Interviewer: The target is the RlpA-like protein double-psi beta-barrel domain-containing protein from Metarhizium: MYSITTAVAAILALTLTAKAQTISGQFTHYDIGLVACGETHDNTEMVAAISKDRFGPSTTLCGRKLRIHYEDKSAEVTIVDSCQDCSSSSLDLSPAAFTALVGSHEPGRVDGTWEFI

The starting antibody Fv, numbered sequentially along each chain, is: VH: DVQLQESGPSLVKPSQTLSLTCSVTGDSIRYNSWSWIRKFPGNRLEYMGYVRNIRRFFYNPSLKSRISITRDTSKNQYYLDLNSVTTEDTATYYCANGSLDYWGQGTLVTVSA VL: DIVLTQSPATLSVTPGNSVSLSCRASQSVGDDLHWYQQKSHESPRLLIKYASRRASGIPSRFRGRGRGTRFRLSINSVETEDFGMYFCQQHDDWLRTFGGGTKLEIK

In silico complex, binder last:
Amino acid sequence: MYSITTAVAAILALTLTAKAQTISGQFTHYDIGLVACGETHDNTEMVAAISKDRFGPSTTLCGRKLRIHYEDKSAEVTIVDSCQDCSSSSLDLSPAAFTALVGSHEPGRVDGTWEFI
Amino acid sequence: DVQLQESGPSLVKPSQTLSLTCSVTGDSIRYNSWSWIRKFPGNRLEYMGYVRNIRRFFYNPSLKSRISITRDTSKNQYYLDLNSVTTEDTATYYCANGSLDYWGQGTLVTVSA
Amino acid sequence: DIVLTQSPATLSVTPGNSVSLSCRASQSVGDDLHWYQQKSHESPRLLIKYASRRASGIPSRFRGRGRGTRFRLSINSVETEDFGMYFCQQHDDWLRTFGGGTKLEIK
């Protein structure tokens, strides 16, 4: 349990205690348009929806960045939307973000990890 | 205040397609996802699936290729089609939003000859 | 599929007494476990979301707790309007599933 935390602390000596926790969940993808944060985005942008539970009733998380991981790949995405069908550990990614991580849209969902940055 | 209302036939013959409509008021179905759930005799609930848009949907594997959930954003309605029904599909069908905190009142669909 | 096992199947109680309903998951669901009430001829009504958070308008006598595979719904001082079916539901992104339900009935 704690050996991974120790290794991260040793590598990132400049960062104190990481308040960011790695979250294990699922990634899906959807067509982007007008989103909960009130802007219009498109499928080529690196953006995501976070669960309704985490997004909350306000736009506090709008613009917040996440690091997402799948196998040996990672990427950064910006929260722009709320996802009602997502569990609290899952993200709904733009097509660009999903493809950057997974390589195609053929899988409807994959297991991965992510954290706030 | 979000309200959902199921409509459609109450009786369907075996091998036919069960088709239901969910009409939504108080929110636009253009955004987020919209679900179908059913409750069998004996109080067993089954999540059937959701639709968000043409690229993003989910269908319960137990329904395989028999299920289709679609929407018409101009009417603010979404639909359930369940093909090749049998008497085992007799249930009360509910529409609900994606987070399952708003449900329709349910409609009983009986499958019998 | 994640199987949710609810117990007991039926719980008879005199109004004013307190009860506890159990839901056990076949694998960990973290806190993504939700509770619904369904009275006769009504739609399911969300009571508790994310194991312990009461939904809007839900009386404080309803309390949820648990994490991982074991969850409980407590009703302190059961009222006559509380009788009906109670279902747990997990929000796994593969497939949401419901427990078989606990019927809460008057003793």

Designer: Every structure and outcome here is a computational prediction, not an assay result.

Interviewer: How do VH Y31L, R56S and D101G change affinity?

Designer: They probably lower it, and no reliable pose emerges. In the parent sequence, VH Y31 touches target L34, VH R56 forms salt bridges with target D85 and D92, and VH D101 pairs with target K52. Serine and glycine cannot replace those charges.

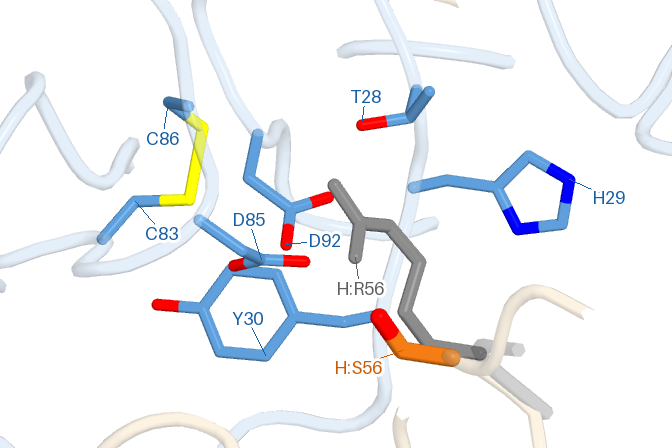
VH R56S near target T28, Y30, D85 and D92, with the old side chain gray, the new one orange and target residues blue. Here and below, any dashes link polar atoms that lie close in one sampled model; the text counts only contacts that most of the models share.

Interviewer: VH N97Y with VL D32N and D93Y: keep or toss?

Designer: Toss; predicted binding worsens sharply, leaving the pose uncertain. VH N97 and VL D32 only graze the target, but VL D93 hydrogen-bonds to target S87 and S90, an arrangement tyrosine may disrupt.

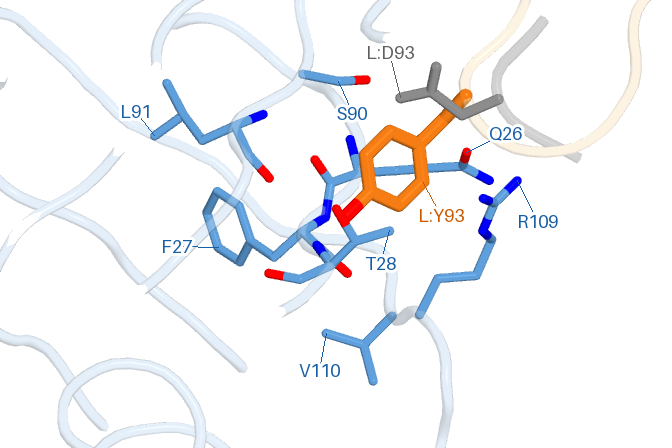
VL D93Y, overlaid on the earlier pose, near target Q26, S90 and R109.

Interviewer: Imagine the parent sequence with VH G98I and VL D31E. How does affinity compare?

Designer: It is predicted to be much lower, with no dependable pose. The VH G98 backbone hydrogen-bonds to target Q84, where isoleucine may not fit. VL D31 has no consistent contact to lose.

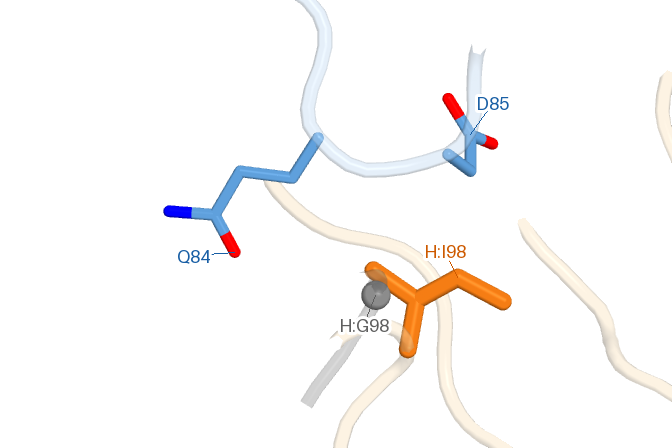
VH G98I near target Q84 and D85.

Interviewer: Does VH N53T with VL Y50H and D93V reduce affinity?

Designer: Yes, predicted affinity falls steeply, and the pose is unresolved. VH N53 bonds to the target D31 backbone, and VL Y50 rests against target D53 and S88. Valine cannot reproduce the side-chain hydrogen bonds of VL D93, which may matter.

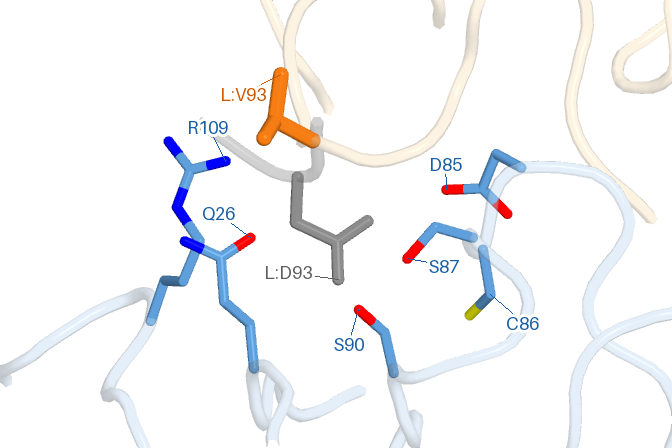
VL D93V near target Q26, S87, S90 and R109.

Interviewer: Is the VH N32Y, Y50K, D101Q mutant predicted to bind more strongly?

Designer: No, far more weakly, with no trustworthy pose. The original residues engage target Q84, D85 and K52, respectively. Tyrosine may crowd target Q84, while glutamine gives up the salt bridge.

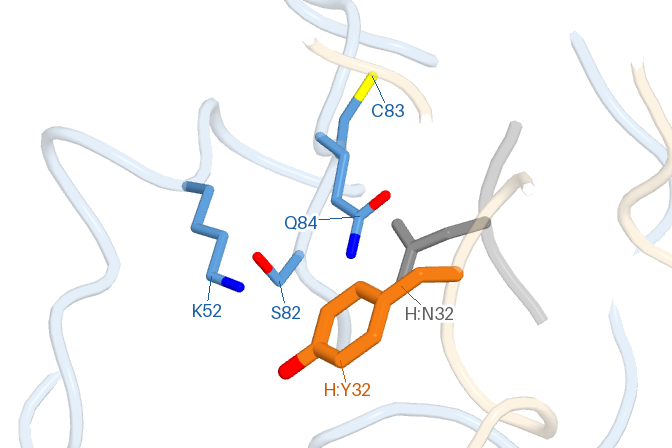
VH N32Y near target K52, C83 and Q84.

Interviewer: Do VH R56Q and VL R53N improve or worsen binding?

Designer: They worsen predicted binding greatly, and the pose becomes doubtful. VH R56 pairs with target D85 and D92, and VL R53 with target D53. Neutral amides probably serve these acidic residues poorly.

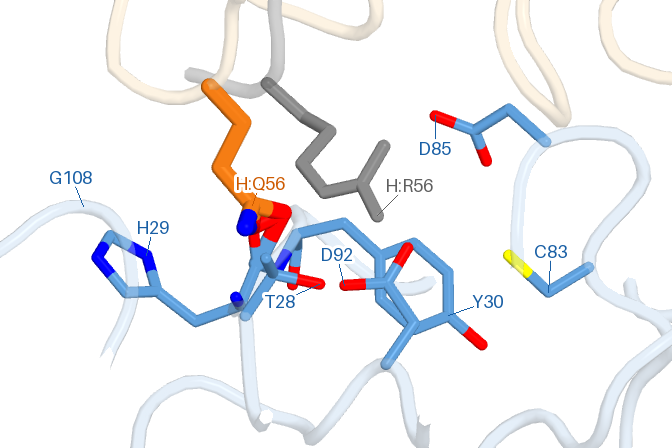
VH R56Q near target Y30, D85 and D92.

Interviewer: What do VH Y50T and VL H91F do to affinity?

Designer: They probably raise it, so both enter the parent sequence. VH T50 still touches target D85 but loses tyrosine's hydrogen bonds to it and target R109. VL F91 trades a bond to the target D85 backbone for contact with target S87, while VL W94 gains contact with target T28 and D85. Better packing may outweigh the lost bonds.

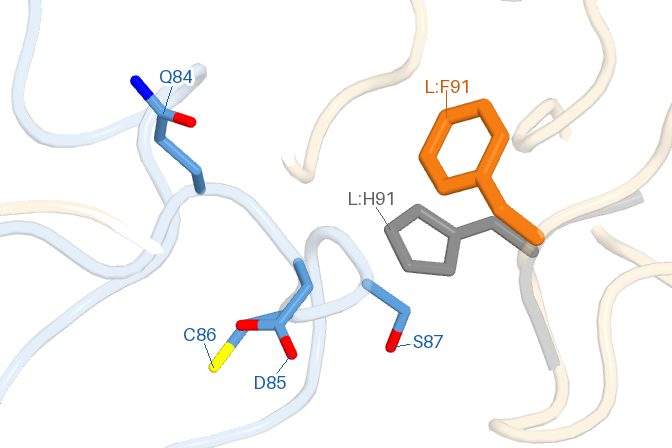
VL H91F near target D85, C86 and S87.

Interviewer: Keep or toss VH S33N and F58I with VL Y50S?

Designer: Toss; modelled binding is much worse, without a settled pose. VH S33 hydrogen-bonds to target D85, where asparagine may be too large. The other mutations remove rings lying against target R109 and D53.

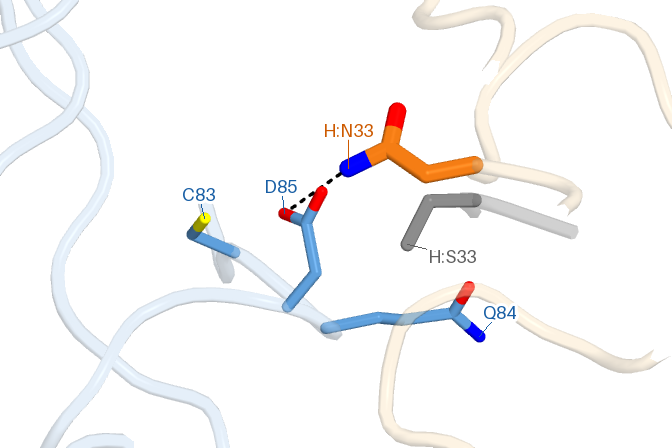
VH S33N near target Q84 and D85.

Interviewer: How would a mutant with VH R55N and VL W94I compare?

Designer: Its expected affinity is lower. VH R55 has a salt bridge to target D31 and a hydrogen bond to target H105, whereas asparagine makes no lasting contact. VL I94 still reaches target Q26 and R109, but loses T28 and D85.

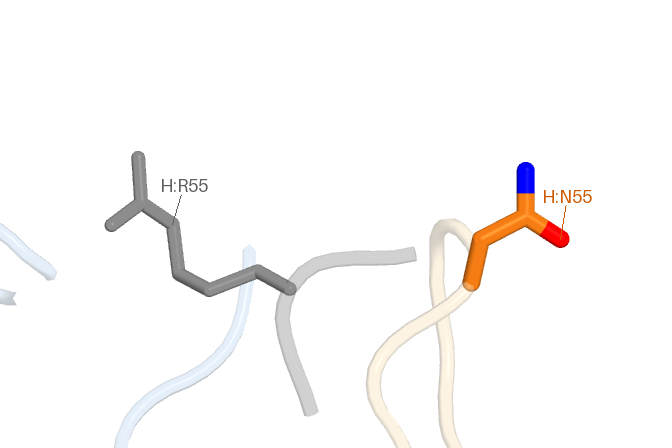
VH R55N, with the old binder overlaid on the new pose and no target residue close enough to draw.

Interviewer: Do VH R56N and VL R96Y reduce affinity?

Designer: Yes, drastically in the prediction, which finds no reliable pose. Both arginines contact target D85, VL R96 through a hydrogen bond to its backbone. Removing positive charge there is a plausible cause.

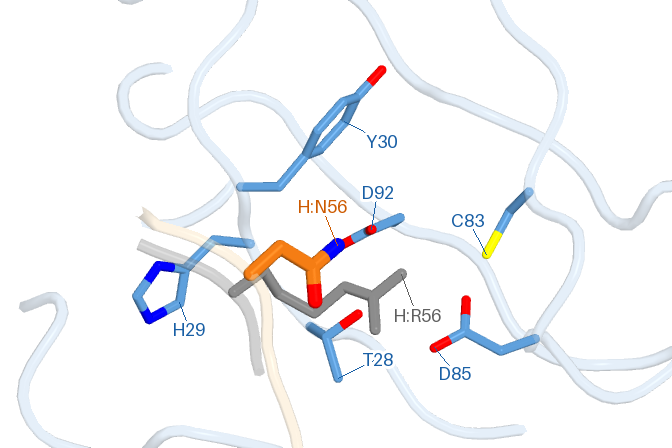
VH R56N, overlaid on the earlier pose, near target Y30, D85 and D92.

Interviewer: Should VH S33V and F58Q with VL R53Y bind more strongly?

Designer: No, predicted binding is far weaker and the pose unclear. The mutant gives up the hydroxyl bonded to target D85, the ring against target R109 and the charge paired with target D53.

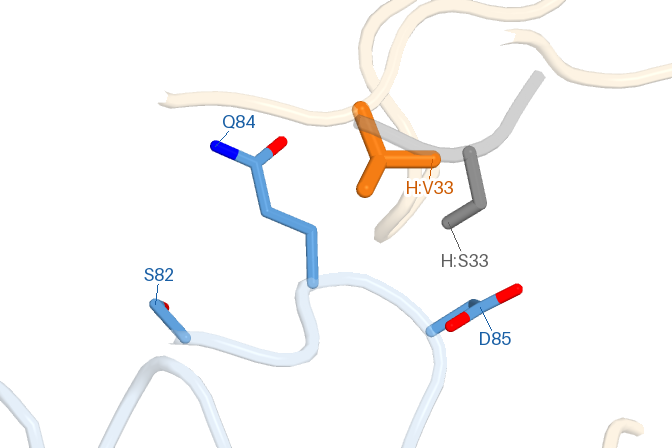
VH S33V near target Q84 and D85.

Interviewer: Do VH N32L, S33D and S99K help or hurt?

Designer: They hurt predicted binding badly, leaving no convincing pose. The original residues hydrogen-bond to target Q84, D85 and K52, respectively. Leucine's side chain cannot, and the other replacements would face like charges, probably causing repulsion.

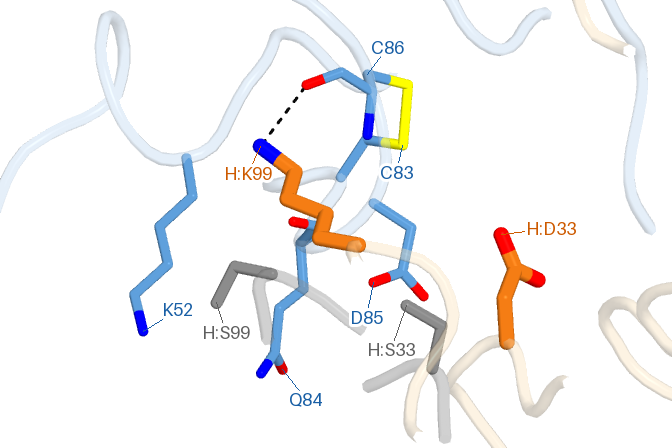
VH S99K and S33D near target K52, Q84 and D85.

Interviewer: How do VH S33T and F58Y change affinity?

Designer: They probably lower it a great deal, and the pose is uncertain. An added methyl beside target D85 or hydroxyl beside target R109 may cause crowding, but the contacts don't explain so large a drop.

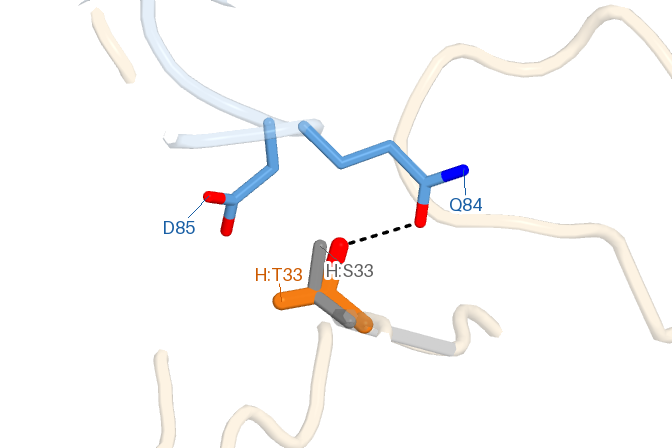
VH S33T near target Q84 and D85.

Interviewer: VL F91H and W94I: keep or toss?

Designer: Toss; computed binding worsens. Histidine regains its bond to the target D85 backbone, but VL R96 loses its own. Isoleucine again gives up target T28 and D85, suggesting that VL position 94 favors a ring.

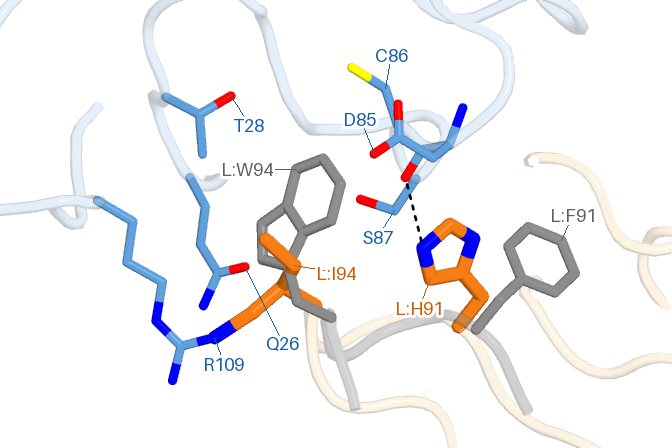
VL W94I and F91H near target T28, D85, S87 and R109.

Interviewer: Imagine VH N53T with VL Y50N and W94Y. How does that compare?

Designer: Predicted affinity is higher, and this becomes the parent sequence. VL N50 adds hydrogen bonds to target D53 and S88, while VL Y94 keeps a ring against target T28 and R109. VH T53 exchanges a bond to the target D31 backbone for contact with target Y30, though VH R55 loses packing. N53T also appears in an earlier losing mutant, so its own contribution is unclear.

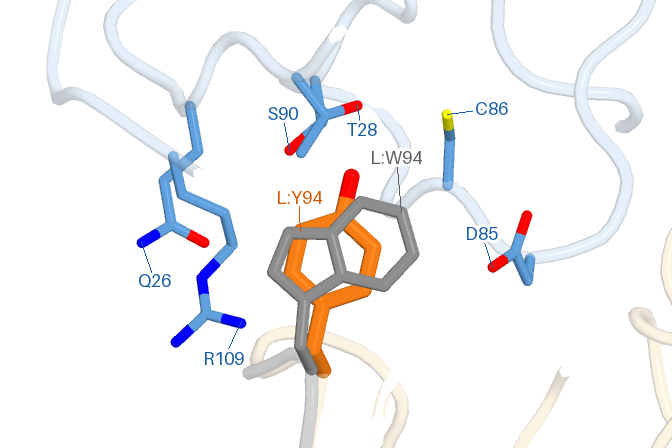
VL W94Y near target Q26, T28 and R109.

Interviewer: Do VL Y94S and R96V reduce affinity?

Designer: Yes, modelled affinity drops heavily, with no dependable pose. Serine probably cannot cover target Q26, T28 and R109 as tyrosine does, and valine cannot supply arginine's bond to the target D85 backbone.

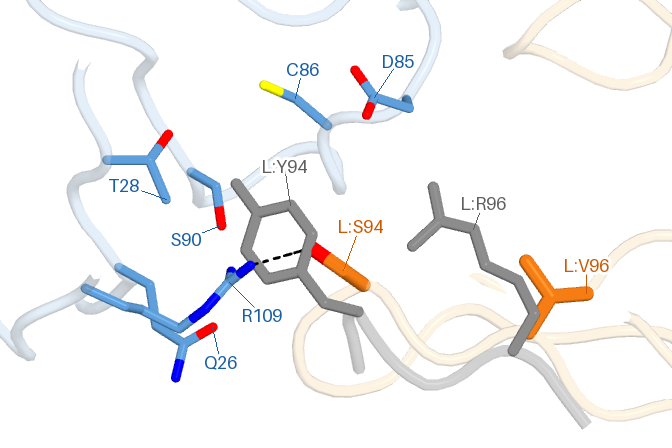
VL Y94S and R96V near target T28, D85 and R109.

Interviewer: Is the VH N32F, R55H, F58Y mutant predicted to bind more strongly?

Designer: No, much more weakly. VH F32 touches target Q84 without asparagine's hydrogen bond, VH H55 only brushes target D31, like the arginine before it, and VH Y58 leans more on target R109. Elsewhere, VH R52 loses its salt bridge to target D92, which may contribute.

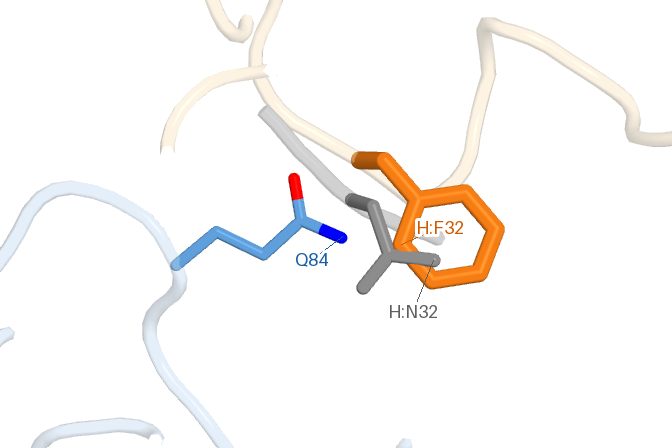
VH N32F near target Q84.

Interviewer: Do VH Y31I and VL R96K improve or worsen binding?

Designer: They improve predicted binding, and both stay. Isoleucine keeps the hydrophobic contact with target L34, and lysine preserves the positive charge and the bond to the target D85 backbone. The contacts don't explain the gain.

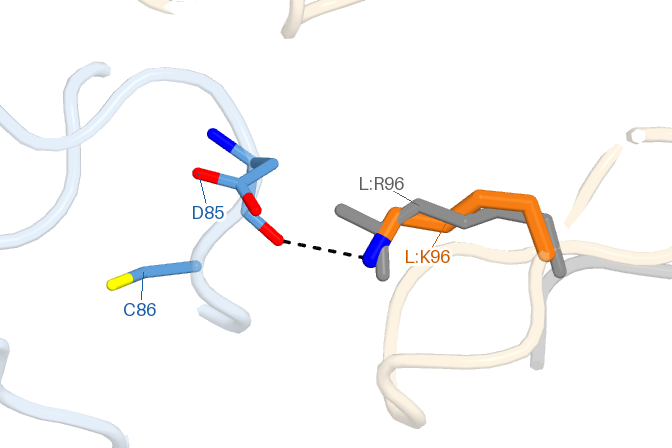
VL R96K near target D85 and C86.

Interviewer: Which design is best overall?

Designer: That last mutant, predicted to bind far better than the start, with a confident interface. It carries VH Y31I, Y50T and N53T, and VL Y50N, H91F, W94Y and R96K: VH: DVQLQESGPSLVKPSQTLSLTCSVTGDSIRINSWSWIRKFPGNRLEYMGTVRTIRRFFYNPSLKSRISITRDTSKNQYYLDLNSVTTEDTATYYCANGSLDYWGQGTLVTVSA VL: DIVLTQSPATLSVTPGNSVSLSCRASQSVGDDLHWYQQKSHESPRLLIKNASRRASGIPSRFRGRGRGTRFRLSINSVETEDFGMYFCQQFDDYLKTFGGGTKLEIK

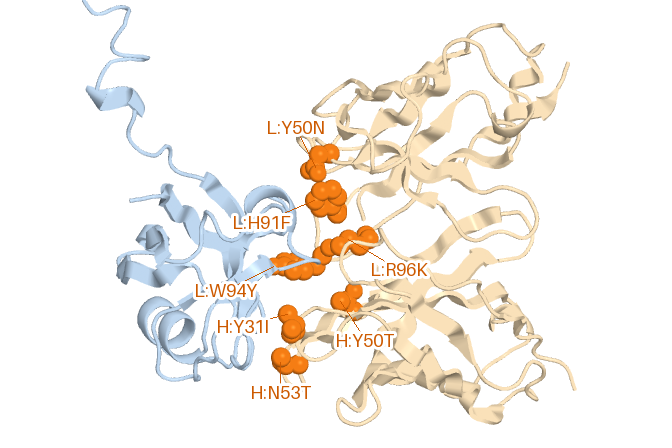
The final complex, target pale blue and binder pale orange, with side chains that differ from the start as orange spheres.

Interviewer: What does this target want from a binder?

Designer: The mutations come in groups, so individual preferences are inferences. The predictions favor positive charge around target D81, D85 and D92, supplied by VH R52, VH R56 and VL K96. VH R55 pairs with target D31, and VH D101 with target K52.

Around target Q84, D85 and K52, they favor small residues that hydrogen-bond: VH S33, G98 and S99. Compact polar residues also suit VH positions 32 and 50, and VL position 50. Rings suit VL F91 against target S87, and VL Y94 and VH F58 against target R109, while hydrophobic VH I31 meets target L34.

They argue against neutralizing VH R56, enlarging VH N32, S33 or G98, replacing VH F58 or VL D93, removing the ring at VL position 94, and placing like charges opposite target D85 or K52.